User: The target is a carboxymuconolactone decarboxylase-like domain-containing protein from Alphaproteobacteria.

Target sequence: MVDADRAQKGRETFRSVIGRDLPERAPSPFTDAARDFVFAEVWSRPGLDRRSRLWITLSCVAAAGAPTAIRTYLHAALDSGEVTMEELREFVLQFAVFQGFPKAAEIEQALHAVAAERG

Starting antibody Fv, numbered sequentially along each chain: VH: QVQLQQSGAELVKPGASVKLSCKASGYTYTSNYYHWVKQRPGQGLEWIGEINTYNGKINYNQIFEGKATLTVDKSSTTAYLQLSSLTSEDSAVYYCARDDRALRAFNYWGQGTSVTVSS VL: DIVMTQSPSSLTVTAGEKVTMTCKSSQSLLLKRRNINFLTWYQQIPGQPPKLLIYWADIRHSGVPDRFTGSGSGTDFTLTISSVQAEDLAVYYCQNGLSSPYTFGVGTKLELK

Computed backbone of the complex, before any changes:
């Protein structure tokens, strides 16, 4: 049974990182770990700042080719106020060098969609 | 844990300038912005402006343009508020604050610095 | 600039009473894409800096007692204290978080009889 304080910290950190409420879902080991460890602890650790953690996460989800996560973290990075659209365009080019242009084209299309949704 | 330490009280003459400081201790993992807020005795809160410590971007409340100058020393991670051409209307407590950009809320506040302008 | 209007300017109540105060903004504070109202409430106990109470109009900040409830949407927002305690004596400020300048209301002062 997870401590109620840790679960609340996870929900707050999720809001801070992702920019929306954590969806209410049936408990599972996966969703518990996301709330109680990933957001309540890992994203809260002082050793790297939020901007650095966002860049690492974006790189990992882009390399994995996970389209929902890619869109989620592109919005999160922009909503953080610490990452600009201009920087994200540079990210796509940097990513293409190390992951290949076909995969990077998918990331660029996601970035265009995110930009259109944000006006 | 983030703590904001502000400089000590100031007693200054009309027409002079004063420079107030605010330094964060601990790692800041949510935002690179400092905010400054004015509170006259028995009065409400007025937002002066914000400065990003990473890229130096500044946004002022227009009513403080020409009165307030925000700067940051990147090497010491200290934010400064300079007030020029002081009058009795500048006598107030000045707070620094840090925000969470996704939440758009000031979650850390300094203890305040009292500025008294007297002839 | 978004103007924040709070009412009443002061409240005098008996401990244990329910209190309600309002905040109105001159423009909607709803960001439609995120479906979030960027309205923040702060508590300022005399002699202390402001303290974050509620963000996104209705989410309590960590450590804020359950008796504090934020509600409302768009331009009309309410802070409710279900059972006022002595430590709740303070001035309560709302703030626009949608766009710069991040203006505050003038505050509602809560006093006990």
């Amino acid at each position: 049974m997870v401590d109620a304080d840790r679960a609340q910290k996870g929900r707050e950190t999720f809001r801070s990182v992702i920019g929306r409420d954590l969806p209410e879902r049936a408990p599972s080991p996966f969703t518990d770990a996301a709330r109680d460890f990933v957001f309540a602890e890992v994203w809260s650790r002082p050793g790297l700042d939020r901007r650095s953690r966002l860049w690492i996460t974006l790189s990992c989800v882009a390399a994995a080719g996970a389209p929902t996560a890619i869109r989620t973290y592109l919005h999160a990075a922009l909503d953080s106020g610490e990452v600009t659209m201009e920087e994200l365009r540079e990210f796509v080019l940097q990513f293409a060098v190390f992951q290949g242009f076909p995969k990077a084209a998918e990331i660029e299309q996601a970035l265009h969609a995110v930009a259109a949704e944000r006006g | 844990q983030v703590q904001l330490q502000q400089s000590g009280a100031e007693l200054v003459k009309p027409g002079a300038s004063v420079k107030l400081s605010c330094k964060a201790s601990g790692y800041t993992y949510t935002s690179n912005y400092y905010h400054w807020v004015k509170q006259r005795p028995g009065q409400g809160l007025e937002w002066i402006g914000e400065i990003n410590t990473y890229n130096g971007k500044i946004n002022y409340n227009q009513i403080f343009e020409g009165k307030a100058t925000l700067t940051v020393d990147k090497s010491s991670t200290t934010a400064y508020l300079q007030l020029s051409s002081l009058t009795s209307e500048d006598s107030a407590v000045y707070y620094c604050a840090r925000d969470d950009r996704a939440l758009r809320a000031f979650n850390y506040w300094g203890q305040g610095t009292s500025v008294t302008v007297s002839s | 600039d978004i103007v924040m209007t709070q009412s009443p300017s002061s409240l005098t109540v008996t401990a244990g009473e329910k209190v309600t105060m309002t905040c109105k903004s001159s423009q909607s504070l709803l960001l439609k894409r995120r479906n979030i109202n960027f309205l923040t409430w702060y508590q300022q106990i005399p002699g202390q800096p402001p303290k974050l109470l509620i963000y996104w109009a209705d989410i309590r900040h960590s450590g804020v007692p359950d008796r504090f409830t934020g509600s409302g949407s768009g331009t009309d927002f309410t802070l409710t204290i279900s059972s006022v305690q002595a430590e709740d004596l303070a001035v309560y400020y709302c703030q626009n978080g949608l766009s710069s300048p991040y203006t505050f209301g003038v505050g509602t002062k809560l006093e006990l009889k």

Reply: All structures and binding effects here are computed rather than measured.

User: Would a variant with heavy-chain R101H and light-chain S62K be preferred over the starting baseline?

Reply: No, the baseline is predicted to bind far better. There, R101 rests against target S80, and the S62 backbone hydrogen-bonds to target E12. The variant cannot be placed reliably, so its contacts offer no explanation.

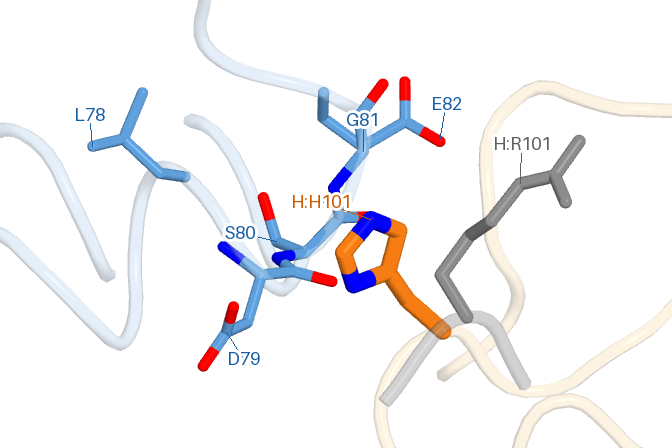
Heavy-chain R101H overlaid on the baseline pose near target S80, with the old side chain gray, the new orange and target residues blue. The close-ups each come from a single predicted structure, whose polar contacts are dashed; some don't hold up in repeat predictions, and the text doesn't count them.

User: In which direction do heavy-chain R101S and light-chain Y55G push binding?

Reply: Sharply downward, in the prediction. Glycine removes the ring and hydroxyl with which Y55 packs against and hydrogen-bonds to target R15, while serine shortens the side chain meeting target S80. Either could matter, but the variant's pose is uncertain.

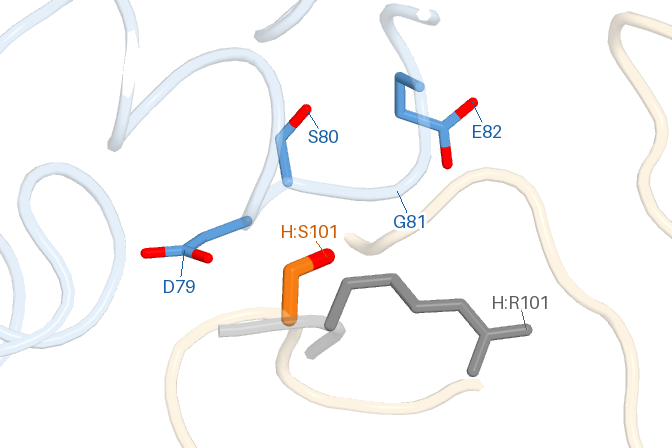
Heavy-chain R101S overlaid on the baseline pose near target S80 and G81.

User: Is a variant with heavy-chain S31T and Y54R plus light-chain N35G a stronger or weaker binder?

Reply: Stronger, as modelled, and it becomes the baseline. Y54 hydrogen-bonds to target R51. R54 gives up that bond but still lies against R51, despite their like charges, and adds a salt bridge to target E82 and a hydrogen bond to its backbone. Position 31 still only grazes E82 and position 35 makes no lasting contact, so R54 is the likeliest contributor, though it is not tested alone.

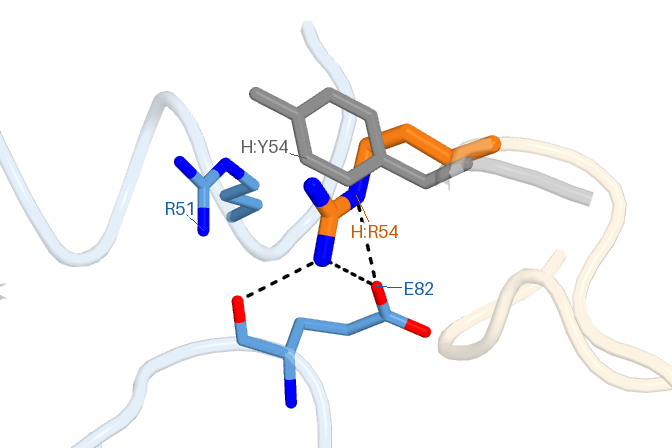
Heavy-chain Y54R beside target R51 and E82.

User: Would heavy-chain T31I and R101K with light-chain R33N be preferred over that baseline?

Reply: No, the baseline is expected to bind better. N33 reaches the backbone of target E117 but forfeits arginine's salt bridge to target D79. K101 keeps target G81 and loses S80, while I31 remains peripheral. A looser hold around D79 and S80 may explain the decline.

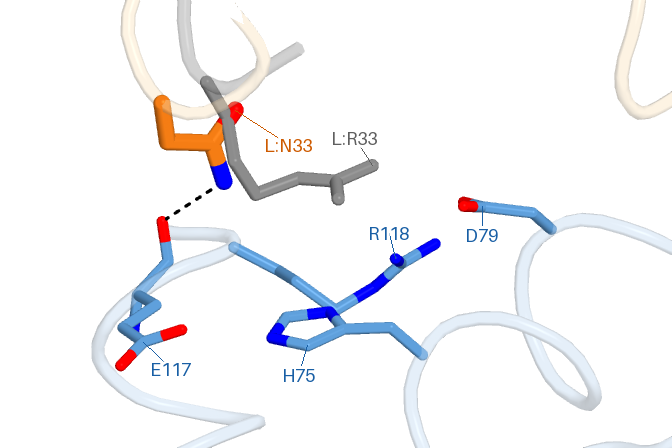
Light-chain R33N with target D79, E117 and R118.

User: Which way does binding move with heavy-chain Y33K and D100A plus light-chain Y55F?

Reply: Far downward, by prediction. Alanine cannot keep D100's hydrogen bond to target S16, and F55, lacking the hydroxyl, leaves target R15 for E12. K33 has no stable contact. The whole antibody shifts, suggesting that the lost bonds help position it.

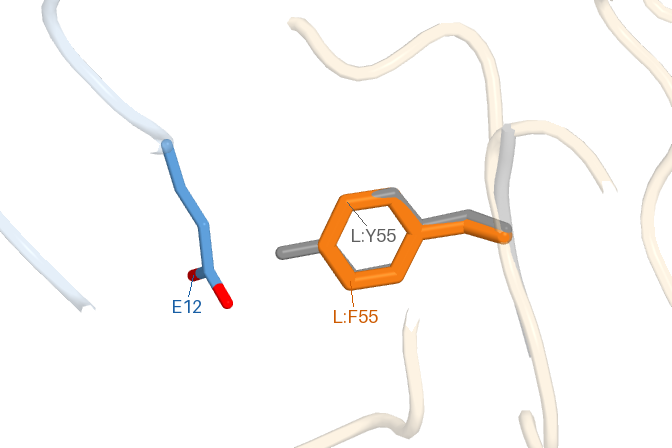
Light-chain Y55F near target E12, with the baseline overlaid on the new pose.

User: Do heavy-chain N32D and L103K with light-chain R34G make a stronger or weaker binder?

Reply: A much weaker one, as computed. In the baseline, N32 bonds to target E82, L103 lies against target R15 and S16, and R34 pairs with target D79. No dependable pose emerges, but the mutations could put like charges beside E82 and R15 while deleting a salt bridge.

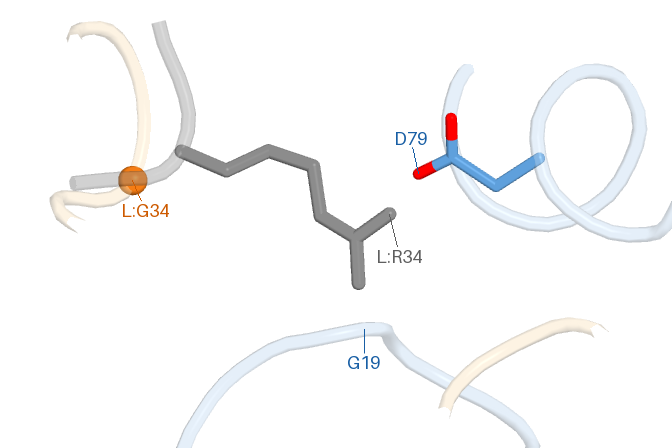
Light-chain R34G overlaid on the baseline pose near target G19 and D79.

User: Would heavy-chain Y27A, D100N and R101I be favored over the baseline?

Reply: No, predicted binding is weaker. A27 loses the ring's packing against target P46, N100 only brushes target S16 where aspartate hydrogen-bonds, and I101 keeps target S80 but not G81. This trial cannot separate those losses.

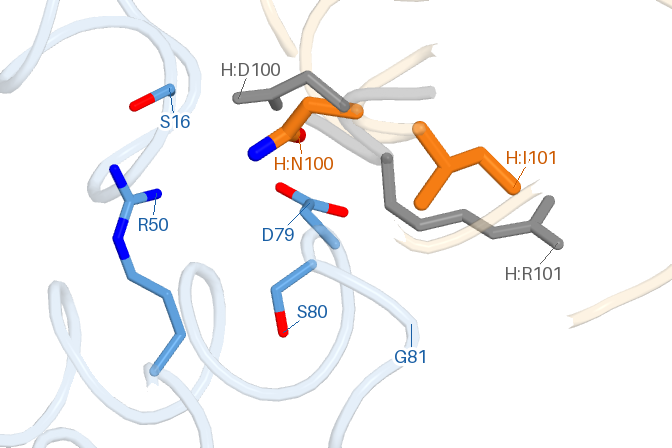
Heavy-chain R101I and D100N with target S16, S80 and G81.

User: Where do heavy-chain N32L and D100E plus light-chain R33Y push binding?

Reply: Nowhere; predicted binding is about level, and the baseline stays. L32 touches target G81 and E82 but loses asparagine's hydrogen bonds, while E100 keeps the bond to target S16. Y33 replaces the salt bridge to target D79 with hydrogen bonds to D79 and R118. Gains and losses may cancel.

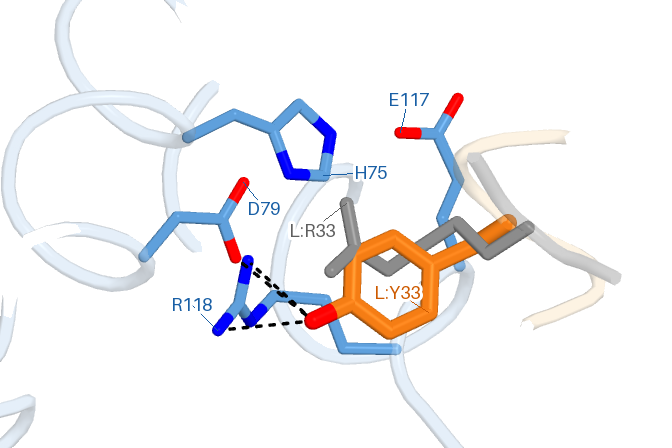
Light-chain R33Y with target D79, E117 and R118.

User: Is binding stronger or weaker with heavy-chain T28Q and Y33K plus light-chain W56Y?

Reply: Far weaker, the prediction says. W56 spreads across target R15, G19 and R20, whereas both heavy-chain residues hardly reach the target. A smaller ring may cover that patch poorly, but the pose is unresolved and Y33K could also contribute.

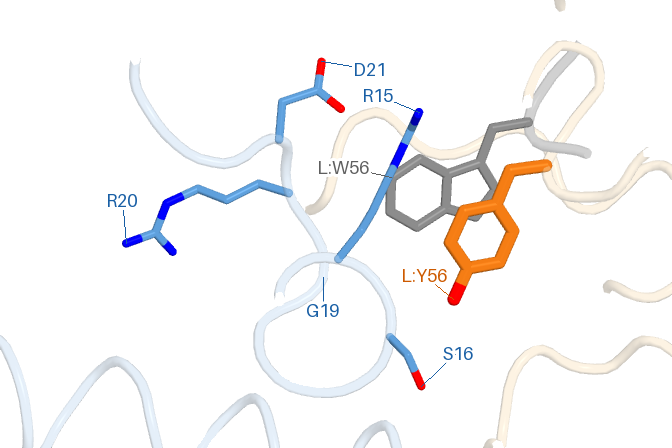
Light-chain W56Y with target R15, G19 and R20.

User: Would heavy-chain Y27R and L103P with light-chain R34F engage the target better?

Reply: No, the baseline is predicted to bind much better. Phenylalanine cannot reproduce R34's salt bridge to target D79 or its bond to the G19 backbone. The packing of Y27 on target P46 and L103 on target R15 is also at risk, and proline may distort the loop. Without a trustworthy pose, these remain possibilities.

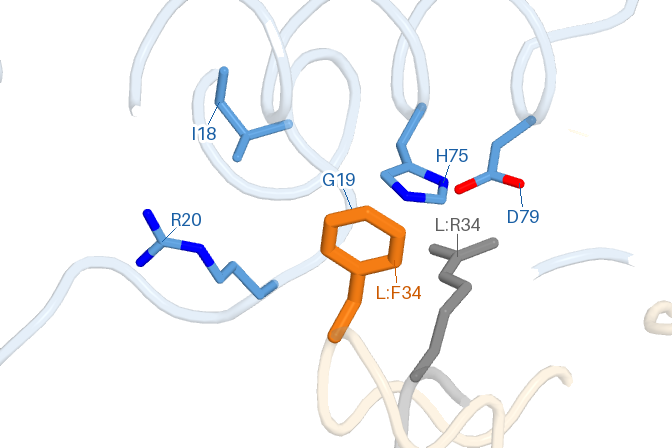
Light-chain R34F with target G19, R20 and D79.

User: In which direction do heavy-chain Y33I and light-chain Y55D and W56G take binding?

Reply: Steeply downward, as modelled. D55 forms a salt bridge with target R15, but G56 loses nearly all of tryptophan's packing across target R15, G19 and R20, and I33 makes no lasting contact. A new charge pair apparently cannot make up for the missing rings.

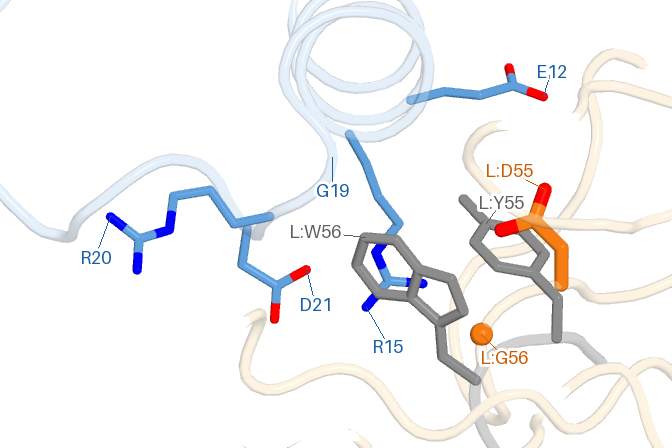
Light-chain W56G and Y55D with target R15, G19 and R20.

User: Is the heavy-chain Y27H and R54W variant stronger or weaker than the baseline?

Reply: Weaker, by prediction. H27 still meets target P46 and W54 still meets target R51, but arginine's salt bridge and hydrogen bond to target E82 disappear. Heavy-chain N32 also loses some hold on E82, which suggests this acid is an anchor.

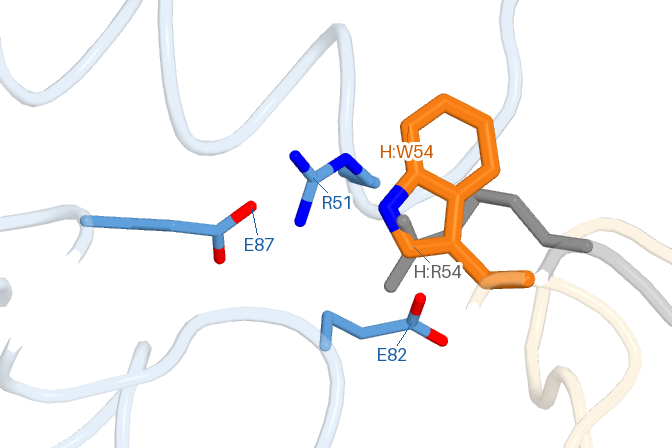
Heavy-chain R54W with target R51, E82 and E87.

User: Would heavy-chain D99E with light-chain R33Y be preferred?

Reply: Yes, it is predicted to bind better and becomes the baseline. Y33 trades the salt bridge to target D79 for hydrogen bonds to D79 and R118, keeps packing against E117 and R118, and removes a positive charge beside R118. That plausibly helps, although position 99, with no stable target contact before or after, could act indirectly.

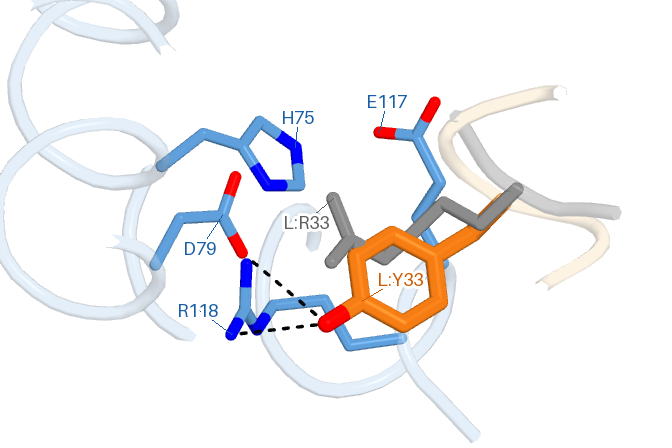
Light-chain R33Y among target H75, D79, E117 and R118.

User: Which way do heavy-chain Y33F and light-chain L30F and K32E push binding?

Reply: Upward, as computed, so all three carry forward. F33 settles against target G81, which tyrosine only skims, and heavy-chain R54 gains a bond to the G81 backbone. However, light-chain Y33 loses its bond to target D79, and heavy-chain Y27 leaves target R45. Neither light-chain mutation makes a steady contact, so the contacts explain the gain only partly.

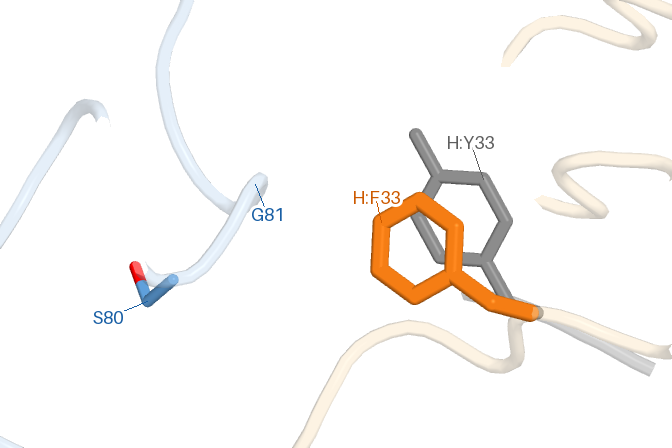
Heavy-chain Y33F beside target S80 and G81.

User: Which design is best overall, and what does this target want?

Reply: The best carries heavy-chain S31T, Y33F, Y54R and D99E with light-chain L30F, K32E, R33Y and N35G. Its interface is confidently modelled, and it is predicted to bind far better than the start.

Final sequence: VH: QVQLQQSGAELVKPGASVKLSCKASGYTYTTNFYHWVKQRPGQGLEWIGEINTRNGKINYNQIFEGKATLTVDKSSTTAYLQLSSLTSEDSAVYYCAREDRALRAFNYWGQGTSVTVSS VL: DIVMTQSPSSLTVTAGEKVTMTCKSSQSLFLEYRGINFLTWYQQIPGQPPKLLIYWADIRHSGVPDRFTGSGSGTDFTLTISSVQAEDLAVYYCQNGLSSPYTFGVGTKLELK

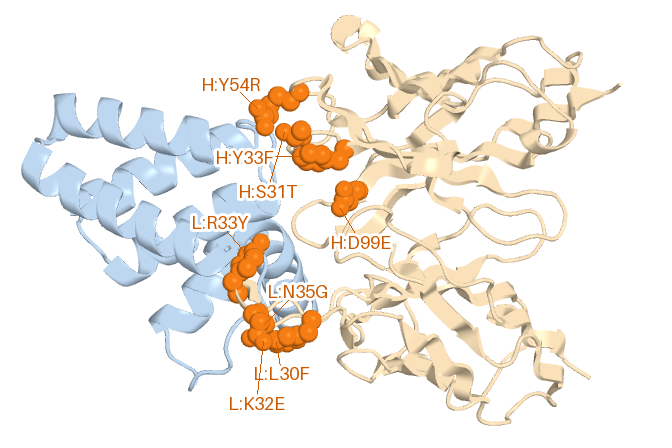
The final complex, with the target pale blue, the antibody pale orange and mutated side chains as orange spheres.

On the light chain, the predictions favor tyrosine at 55 and tryptophan at 56 over target R15, arginine at 34 linking target G19 and D79, and tyrosine at 33 beside target R118. On the heavy chain, they favor arginine at 54 and a small polar residue at 31 or 32 for hydrogen bonds around target E82, and an acid at 100 for target S16. Heavy-chain F33, R101 and L103 supply packing against target G81, S80 and R15, respectively.

They disfavor shrinking the aromatics over R15, replacing light-chain R34, or putting lysine at heavy-chain 33, though each lesson rests on mutations made in combination.